User: Which surface of the pesticin immunity protein from Massilia does this nanobody cover?

Target, possibly one domain of the protein: MLAAAFVAAPACAADLTSYFPASGAAQFLVANFDLASIRSSFGPRRTLEQRTFASLGLVPTKVTQDEIEFDGADWLYSLKVLRRGDLNGDGIEDLEVCFVDKAKGASYNSQQALLVTRYSDSSLAVALRFAVTGCETFAN

Starting nanobody: QVQLVESGGGLVRTGGSLRLSCAASGSISKILGTKWYRQAPGLQREWIATILSDGKVAYASSVEGRFTGSRENEETVYLYLNNLEPEDTAVYYCEVVLEGSRRNYWGQGTQVTVSS

The predicted pose of the binder on its target:
């Protein structure tokens, strides 16, 4: 019955290039995710010069192995890394991320599934066009 | 409960330097980051730097290139103020963000005065 699913061991790990840390990928995004790479109406307001959570003065109020949350007075933002790997087939590690943007005291509550990649040790991580569906769509 | 103590302020001439410190104690929750603010008389409090738990630092454009933040350990951060100008005269505050807390904690502040 058992397929050779033992491939769960380190298949092709030597051929995958990653510019993400091996652990703490969600925390890494606080200072290293380019918020300008997503639509301007989603997430915190940013400028050309202040494009990361950290540079906007935002510090997570919760950090786990796979999640960061920014629980502020008027807004909640969260990012959860759902999985990682070469998700678009270009040989460079990507993250599938669920990004939540919720207004407090209002009905706005939205989430987006993002494919996030990073192309070098000197560049910010950027979101690519949606190709993933791991994030629940907010219905209410 | 968390107690915060800022220190290192003082009177300095234009062009001078100071090192501010923010020391947290009494906390059992993980500190996720420390933010520096300043408030000059008659003005609103201005964010100037964020020092994350992994040591990464972000700066406001008004101080970038002159101020340097660093994390010594989980409880203690520094802010190095260089090339000070009279406009940098303010009370400097730190604020820590604790994991799982909806409250932020602030220090009492340390006065920086820059004379011409």
């Amino acid at each position: 019955m058992l397929a050779a699913a033992f491939v769960a061991a380190p298949a092709c790990a030597a051929d995958l290039t990653s510019y993400f840390p091996a652990s703490g990928a969600a925390q890494f995004l606080v200072a290293n995710f380019d918020l300008a790479s997503i639509r301007s109406s989603f997430g915190p307001r940013r400028t050309l010069e202040q494009r990361t959570f950290a540079s906007l003065g935002l510090v997570p109020t919760k950090v786990t192995q796979d999640e960061i949350e920014f629980d502020g007075a008027d807004w909640l933002y969260s990012l959860k890394v759902l999985r990682r790997g070469d998700l678009n087939g270009d040989g460079i590690e990507d993250l599938e991320v669920c990004f939540v943007d919720k207004a407090k005291g209002a009905s706005y509550n939205s989430q987006q599934a993002l494919l996030v990649t990073r192309y070098s040790d000197s560049s910010l991580a950027v979101a690519l066009r949606f190709a993933v569906t791991g994030c629940e769509t907010f219905a209410n | 409960q968390v107690q915060l103590v800022e220190s290192g302020g003082g009177l300095v001439r234009t062009g001078g330097s100071l090192r501010l410190s923010c020391a947290a104690s009494g906390s059992i929750s993980k500190i996720l980051g420390t933010k520096w603010y300043r408030q000059a008389p008659g003005l609103q409090r201005e964010w100037i730097a964020t020092i994350l738990s992994d040591g990464k630092v972000a700066y406001a454009s008004s101080v970038e290139g002159r101020f340097t933040g660093s994390r010594e350990n989980e409880e203690t951060v520094y802010l190095y103020l260089n090339n000070l100008e009279p406009e940098d005269t303010a009370v400097y505050y730190c604020e820590v963000v604790l994991e799982g807390s909806r409250r932020n904690y602030w220090g009492q502040g340390t006065q920086v005065t820059v004379s011409s």

Advisor: It covers helical residues V30, A31, A54 and S55, a loop containing G57 and V59, and the strand from T61 to V63, with D71 at the edge. Much of this surface is small or nonpolar side chains. Numbering runs sequentially along each chain, without an antibody scheme. All structures and outcomes here are computed, and none has been confirmed by experiment.

User: Each step mutates the parent, the best design so far. What does K56S in CDR2 do?

Advisor: The modelled interaction gets stronger, so K56S is carried forward. Binder K56 rests against target A31, whereas serine only grazes it. A long, charged side chain may gain little beside a small nonpolar one, though the contacts alone don't explain the improvement.

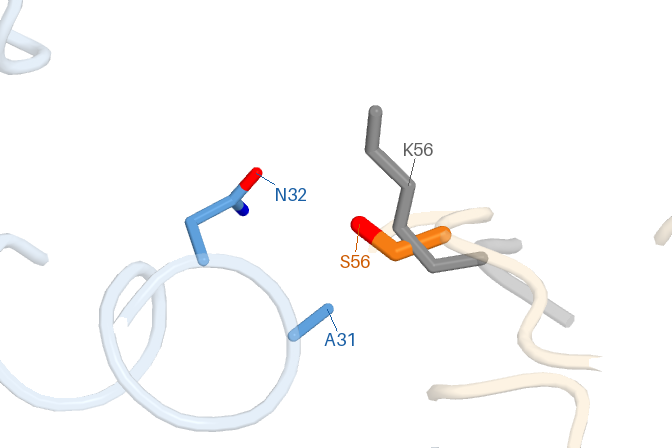
K56S near target A31 and N32, with the old side chain gray, the new one orange and target residues blue. The close-ups each come from a single predicted structure, whose polar contacts are dashed; the description keeps to bonds found in a majority of the models.

User: What about T50E/L98R, in CDR2 and CDR3?

Advisor: It ranks far worse, and the nanobody can't be placed reliably. In the parent, binder T50 hydrogen-bonds to the backbone of target A54, while L98 just brushes target T61. Glutamate cannot donate a hydrogen bond as threonine does, but either new charge could be responsible.

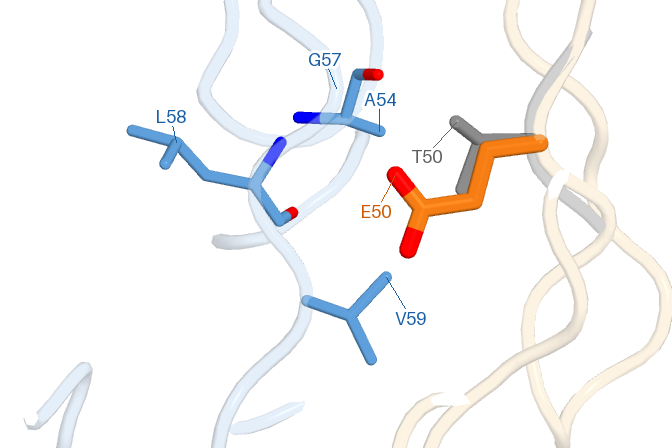
T50E laid onto the parent's pose, with target A54, G57, L58 and V59.

User: And L32G/G100R, in CDR1 and CDR3?

Advisor: The modelled interaction becomes much weaker, with no dependable pose. Binder L32 lies against target T61, K62 and V63, and G100 makes a backbone-to-backbone hydrogen bond with T61. The pair removes a nonpolar side chain and adds a bulky one, plausibly disturbing both holds on that strand.

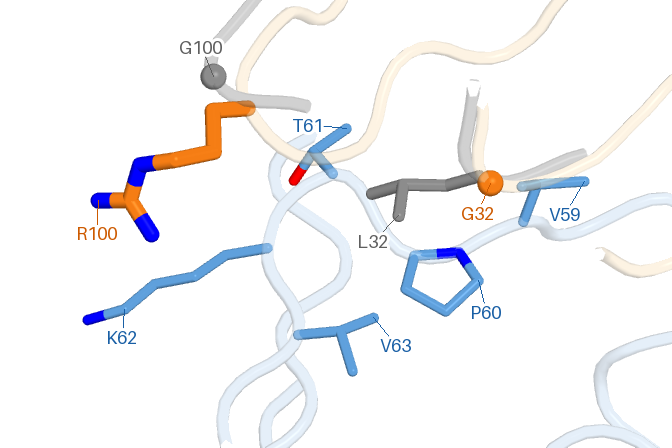
L32G/G100R overlaid on the parent's pose, beside target V59 through V63.

User: How does L32F/S56G fare?

Advisor: It ranks about level with the parent, which stays. Phenylalanine covers the same stretch as leucine, target T61 to V63, and glycine skims target A31 as serine does. Both mutations could be neutral, or their effects could cancel.

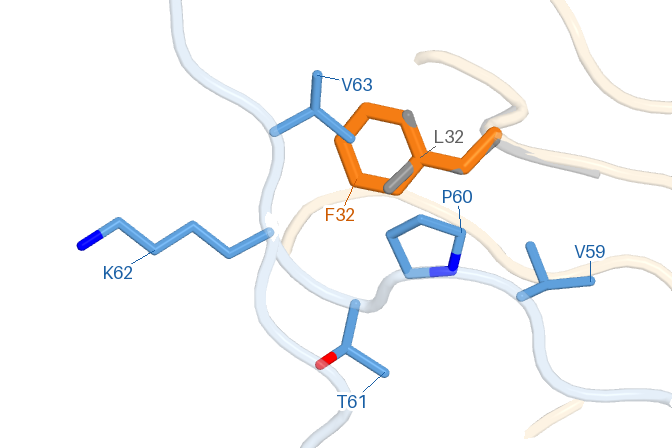
L32F beside target V59 through V63.

User: What happens with G100T alone?

Advisor: The ranking falls sharply, and the model finds no convincing arrangement. Binder G100 bonds to target T61 through its backbone, which threonine could in principle do too. But glycine takes little room and allows backbone angles that a branched residue resists, so the loop probably needs that compactness or freedom.

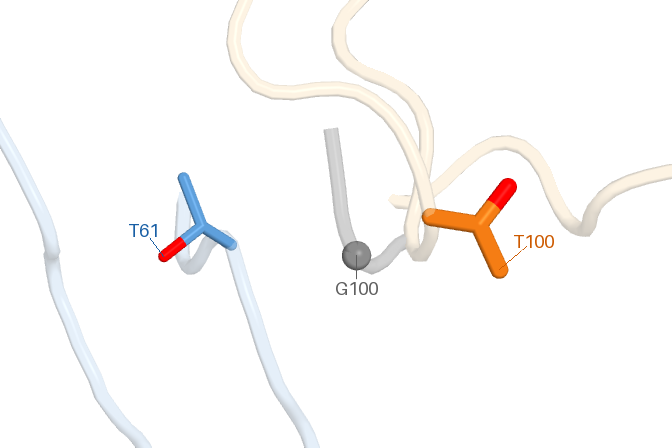
G100T placed on the parent's pose, next to target T61.

User: Next is L52F, in CDR2.

Advisor: That makes the modelled interaction far weaker, and the pose becomes uncertain. Binder L52 nestles against target V30 and V59. Phenylalanine is also nonpolar, so the likely trouble is fitting a large, rigid ring against those valines.

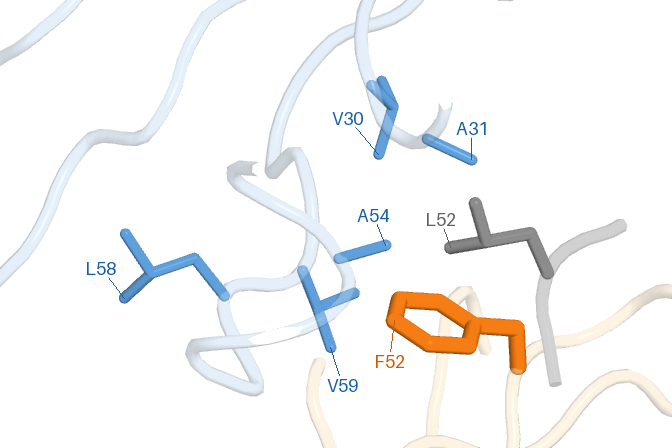
L52F among target V30, A31, A54, L58 and V59.

User: Does S101D in CDR3 change anything?

Advisor: The ranking is essentially unchanged, and the parent stays. Binder S101 only glances off target T61, and aspartate has no lasting contact with the target. This peripheral position seems to tolerate a charge without profiting from it.

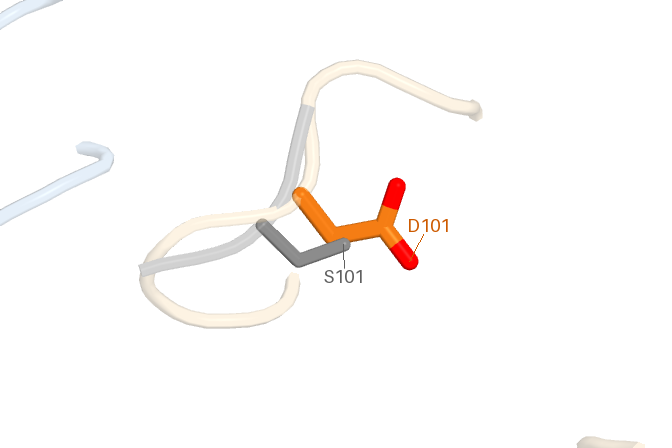
S101D, with no target residue near enough to be drawn.

User: What comes of L32D/L52M?

Advisor: This variant ranks much worse and has no trustworthy pose. Aspartate puts a charge where binder L32 meets target T61 to V63, and methionine replaces the branched leucine against target V30 and V59 with a flexible chain. Burying a charge is usually costly, but the two effects can't be separated here.

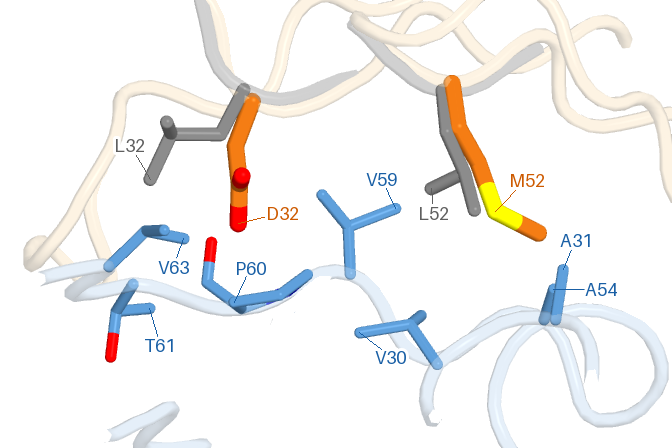
L32D/L52M laid onto the parent's pose, with target V30, V59, T61 and V63.

User: And L32F by itself?

Advisor: The modelled interaction gets weaker. The ring still lies along target T61 to V63, but the backbone hydrogen bond between binder G100 and target T61 disappears, perhaps because the extra bulk shifts CDR3. Since L32F/S56G comes out level, S56G may offset the cost in that pair.

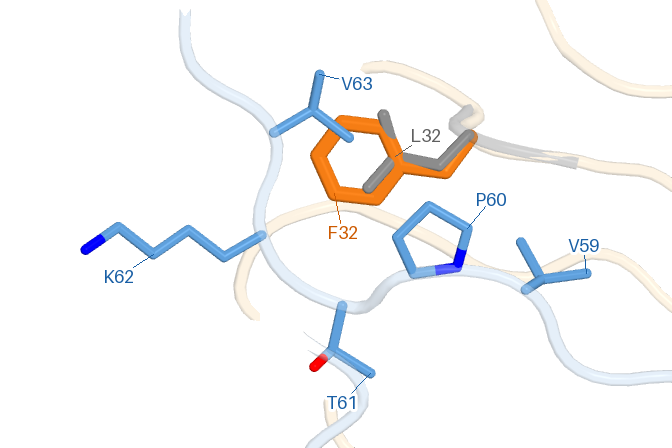
L32F on its own, alongside target V59 through V63.

User: Where does E99P/G100Q, both in CDR3, land?

Advisor: It ranks far below the parent, and its placement is unreliable. Binder E99 has only faint contact with target T61 and V63, but proline could stiffen the backbone right beside G100's hydrogen bond. Losing the glycine may be enough, as G100T suggests, though neither mutation is isolated.

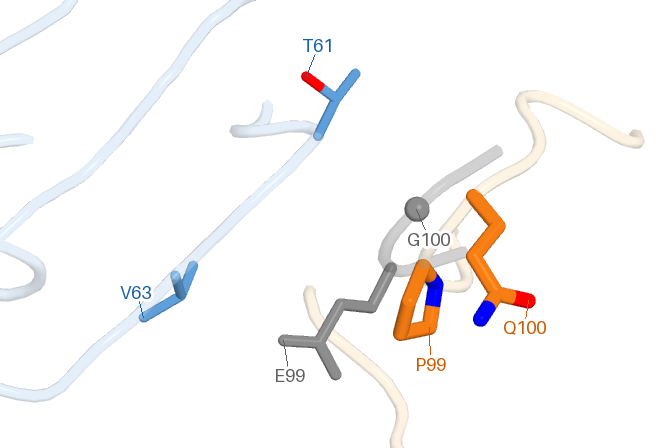
E99P/G100Q near target T61 and V63.

User: How about G33D/T50Y, in CDR1 and CDR2?

Advisor: The modelled interaction weakens greatly, leaving no credible pose. Binder G33 just reaches target V59, so aspartate would bring a charge toward a nonpolar side chain. Tyrosine may be too long to reproduce T50's hydrogen bond to the backbone of target A54. Either could spoil the fit.

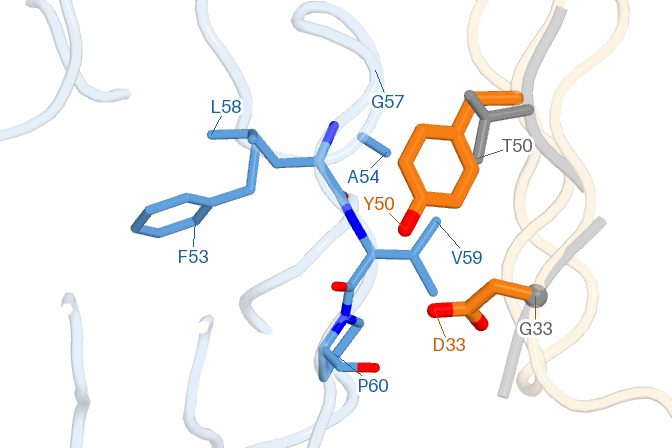
G33D/T50Y overlaid on the parent's pose, with target A54, G57, V59 and P60.

User: What is the result of L52F/S56F?

Advisor: It ranks far worse, with no settled position on the target. One ring replaces the leucine against target V30 and V59, and another replaces the serine skimming A31. L52F alone already causes a large drop, so this says little about position 56.

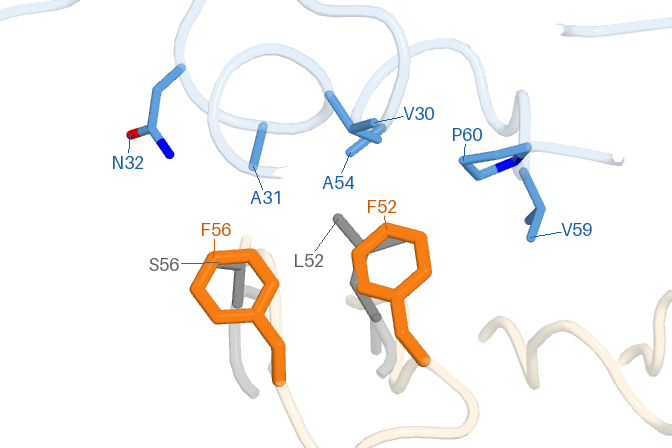
L52F/S56F with target V30, A31, N32 and V59.

User: And L52V/V57T, both in CDR2?

Advisor: The modelled interaction strengthens, and this becomes the parent. Binder V52 keeps target V30 and trades V59 for Q27. T57 lightly touches target A31, where valine has no consistent contact. Elsewhere, binder T50 now presses against target A54, and V97 against T61. A smaller residue at 52 may let the surfaces settle closer, but the credit belongs to the pair.

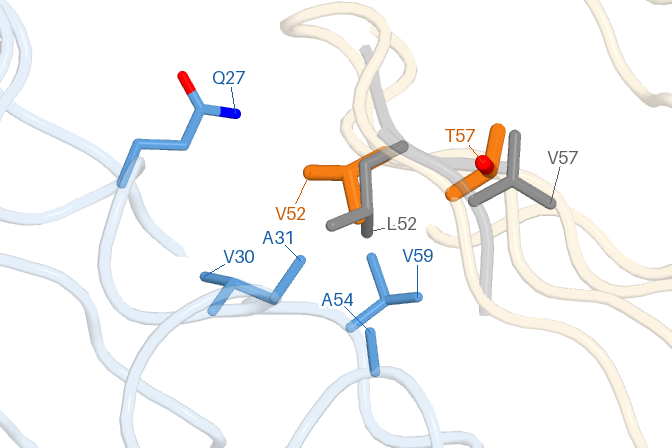
L52V/V57T with target Q27, V30, A31, A54 and V59.

User: On that parent, what does L32V/V97Y do?

Advisor: Its ranking drops steeply, and the model can't seat it with confidence. In the parent, binder L32 spans target P60 to V63, while V97 in CDR3 sits against V59 and T61. Shortening one may leave a gap, and enlarging the other may cause crowding.

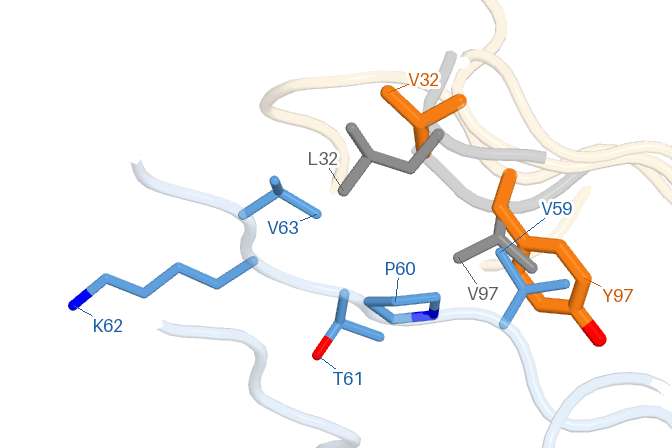
L32V/V97Y placed on the parent's pose, beside target V59 through V63.

User: What about V52L/S53W, in CDR2?

Advisor: This one ranks worse. Leucine returns to target V30 and V59, and tryptophan exchanges binder S53's hydrogen bond to target Q27 for packing against Q27, P60 and V63. Meanwhile, binder W47 loses its packing with target G57, T50 with A54, and D54 with Q27. The combined bulk seems to gain local contact at the expense of the wider fit.

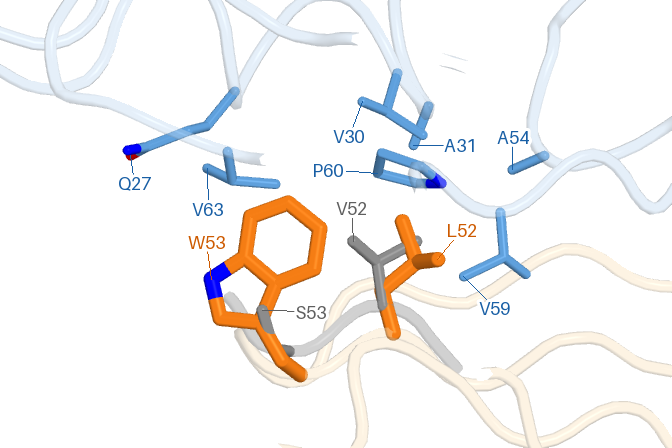
V52L/S53W with target Q27, V30, V59, P60 and V63.

User: How does K30R/S101D, in CDR1 and CDR3, compare?

Advisor: The modelled interaction gets stronger, and both mutations are carried forward. Binder K30 has no persistent contact, whereas arginine, with its longer reach and broad hydrogen-bonding end, bonds to the backbone of target V63. Position 101 brushes target T61 before and after. S101D alone is neutral on an earlier parent, so K30R is the likelier source of the gain.

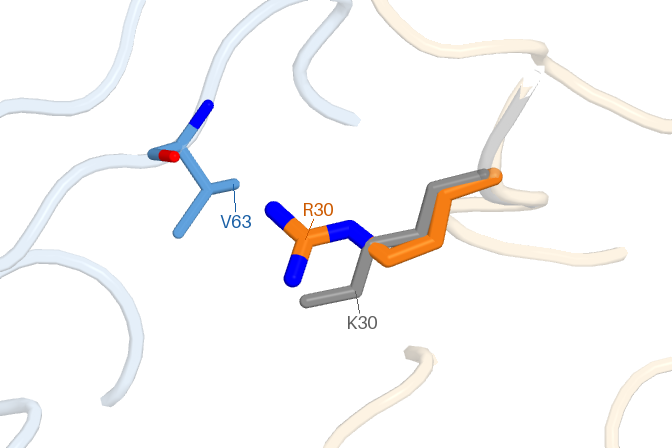
K30R next to target V63.

User: And K35M/E99T, in CDR1 and CDR3?

Advisor: It ranks much worse, and no reliable pose emerges. Binder K35 lies along target G57 and V59 and hydrogen-bonds to the G57 backbone. Methionine has a similar shape but no amino group to make that bond. As E99 only grazes target T61 and V63, I suspect K35M, though the step doesn't isolate it.

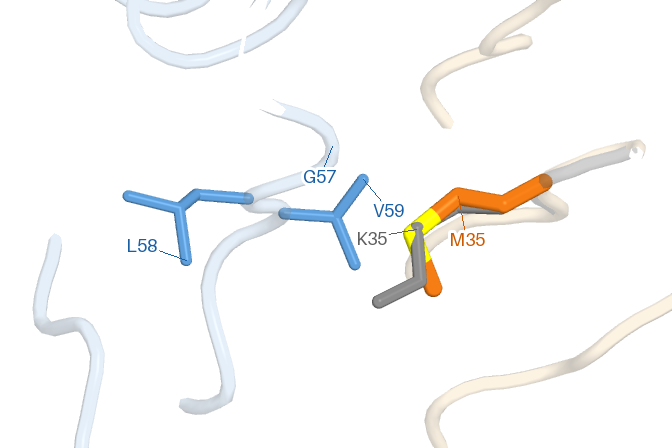
K35M beside target G57, L58 and V59.

User: Which design is best overall?

Advisor: The one carrying K30R/L52V/K56S/V57T/S101D. It ranks far better than the start, although its predicted interface is only moderately confident.

Its sequence: QVQLVESGGGLVRTGGSLRLSCAASGSISRILGTKWYRQAPGLQREWIATIVSDGSTAYASSVEGRFTGSRENEETVYLYLNNLEPEDTAVYYCEVVLEGDRRNYWGQGTQVTVSS

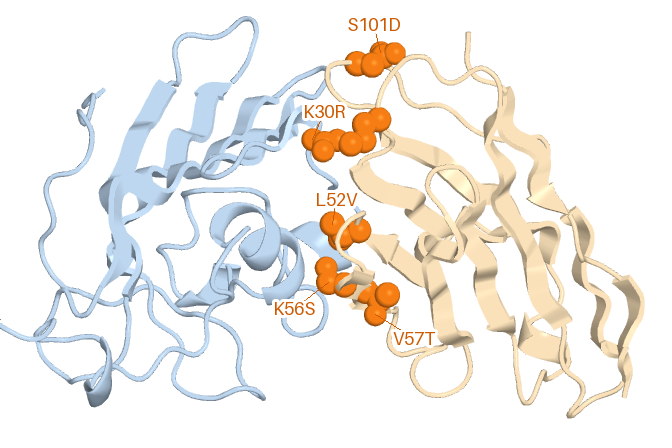
The final complex, with the target pale blue, the binder pale orange and side chains that differ from the start as orange spheres.

User: So what does this target want from a binder?

Advisor: The predictions favor modest nonpolar side chains at the center: binder L32 along target T61 to V63, V52 against Q27 and V30, and V97 against V59 and T61. Binder W47 and A58 cover the region around target S55.

They also favor hydrogen bonds to the target's backbone: binder R30 to V63, K35 to G57, T50 to A54, and G100 to T61. Around these, binder S53 bonds to target Q27, S61 to E49, and R102 to the G72 backbone, though S61 and R102 are never varied. Serine suits binder position 56 better than lysine, and position 101 accepts serine or aspartate.

The clearest things to avoid, each shown by a single mutation, are phenylalanine at binder position 32 or 52 and threonine in place of G100. Paired mutations also caution against charge at 32, 33 or 50, bulk at 50, 53 or 97, and loss of the lysine at 35. Overall, the predictions favor compact side chains that preserve the close fit and its hydrogen bonds.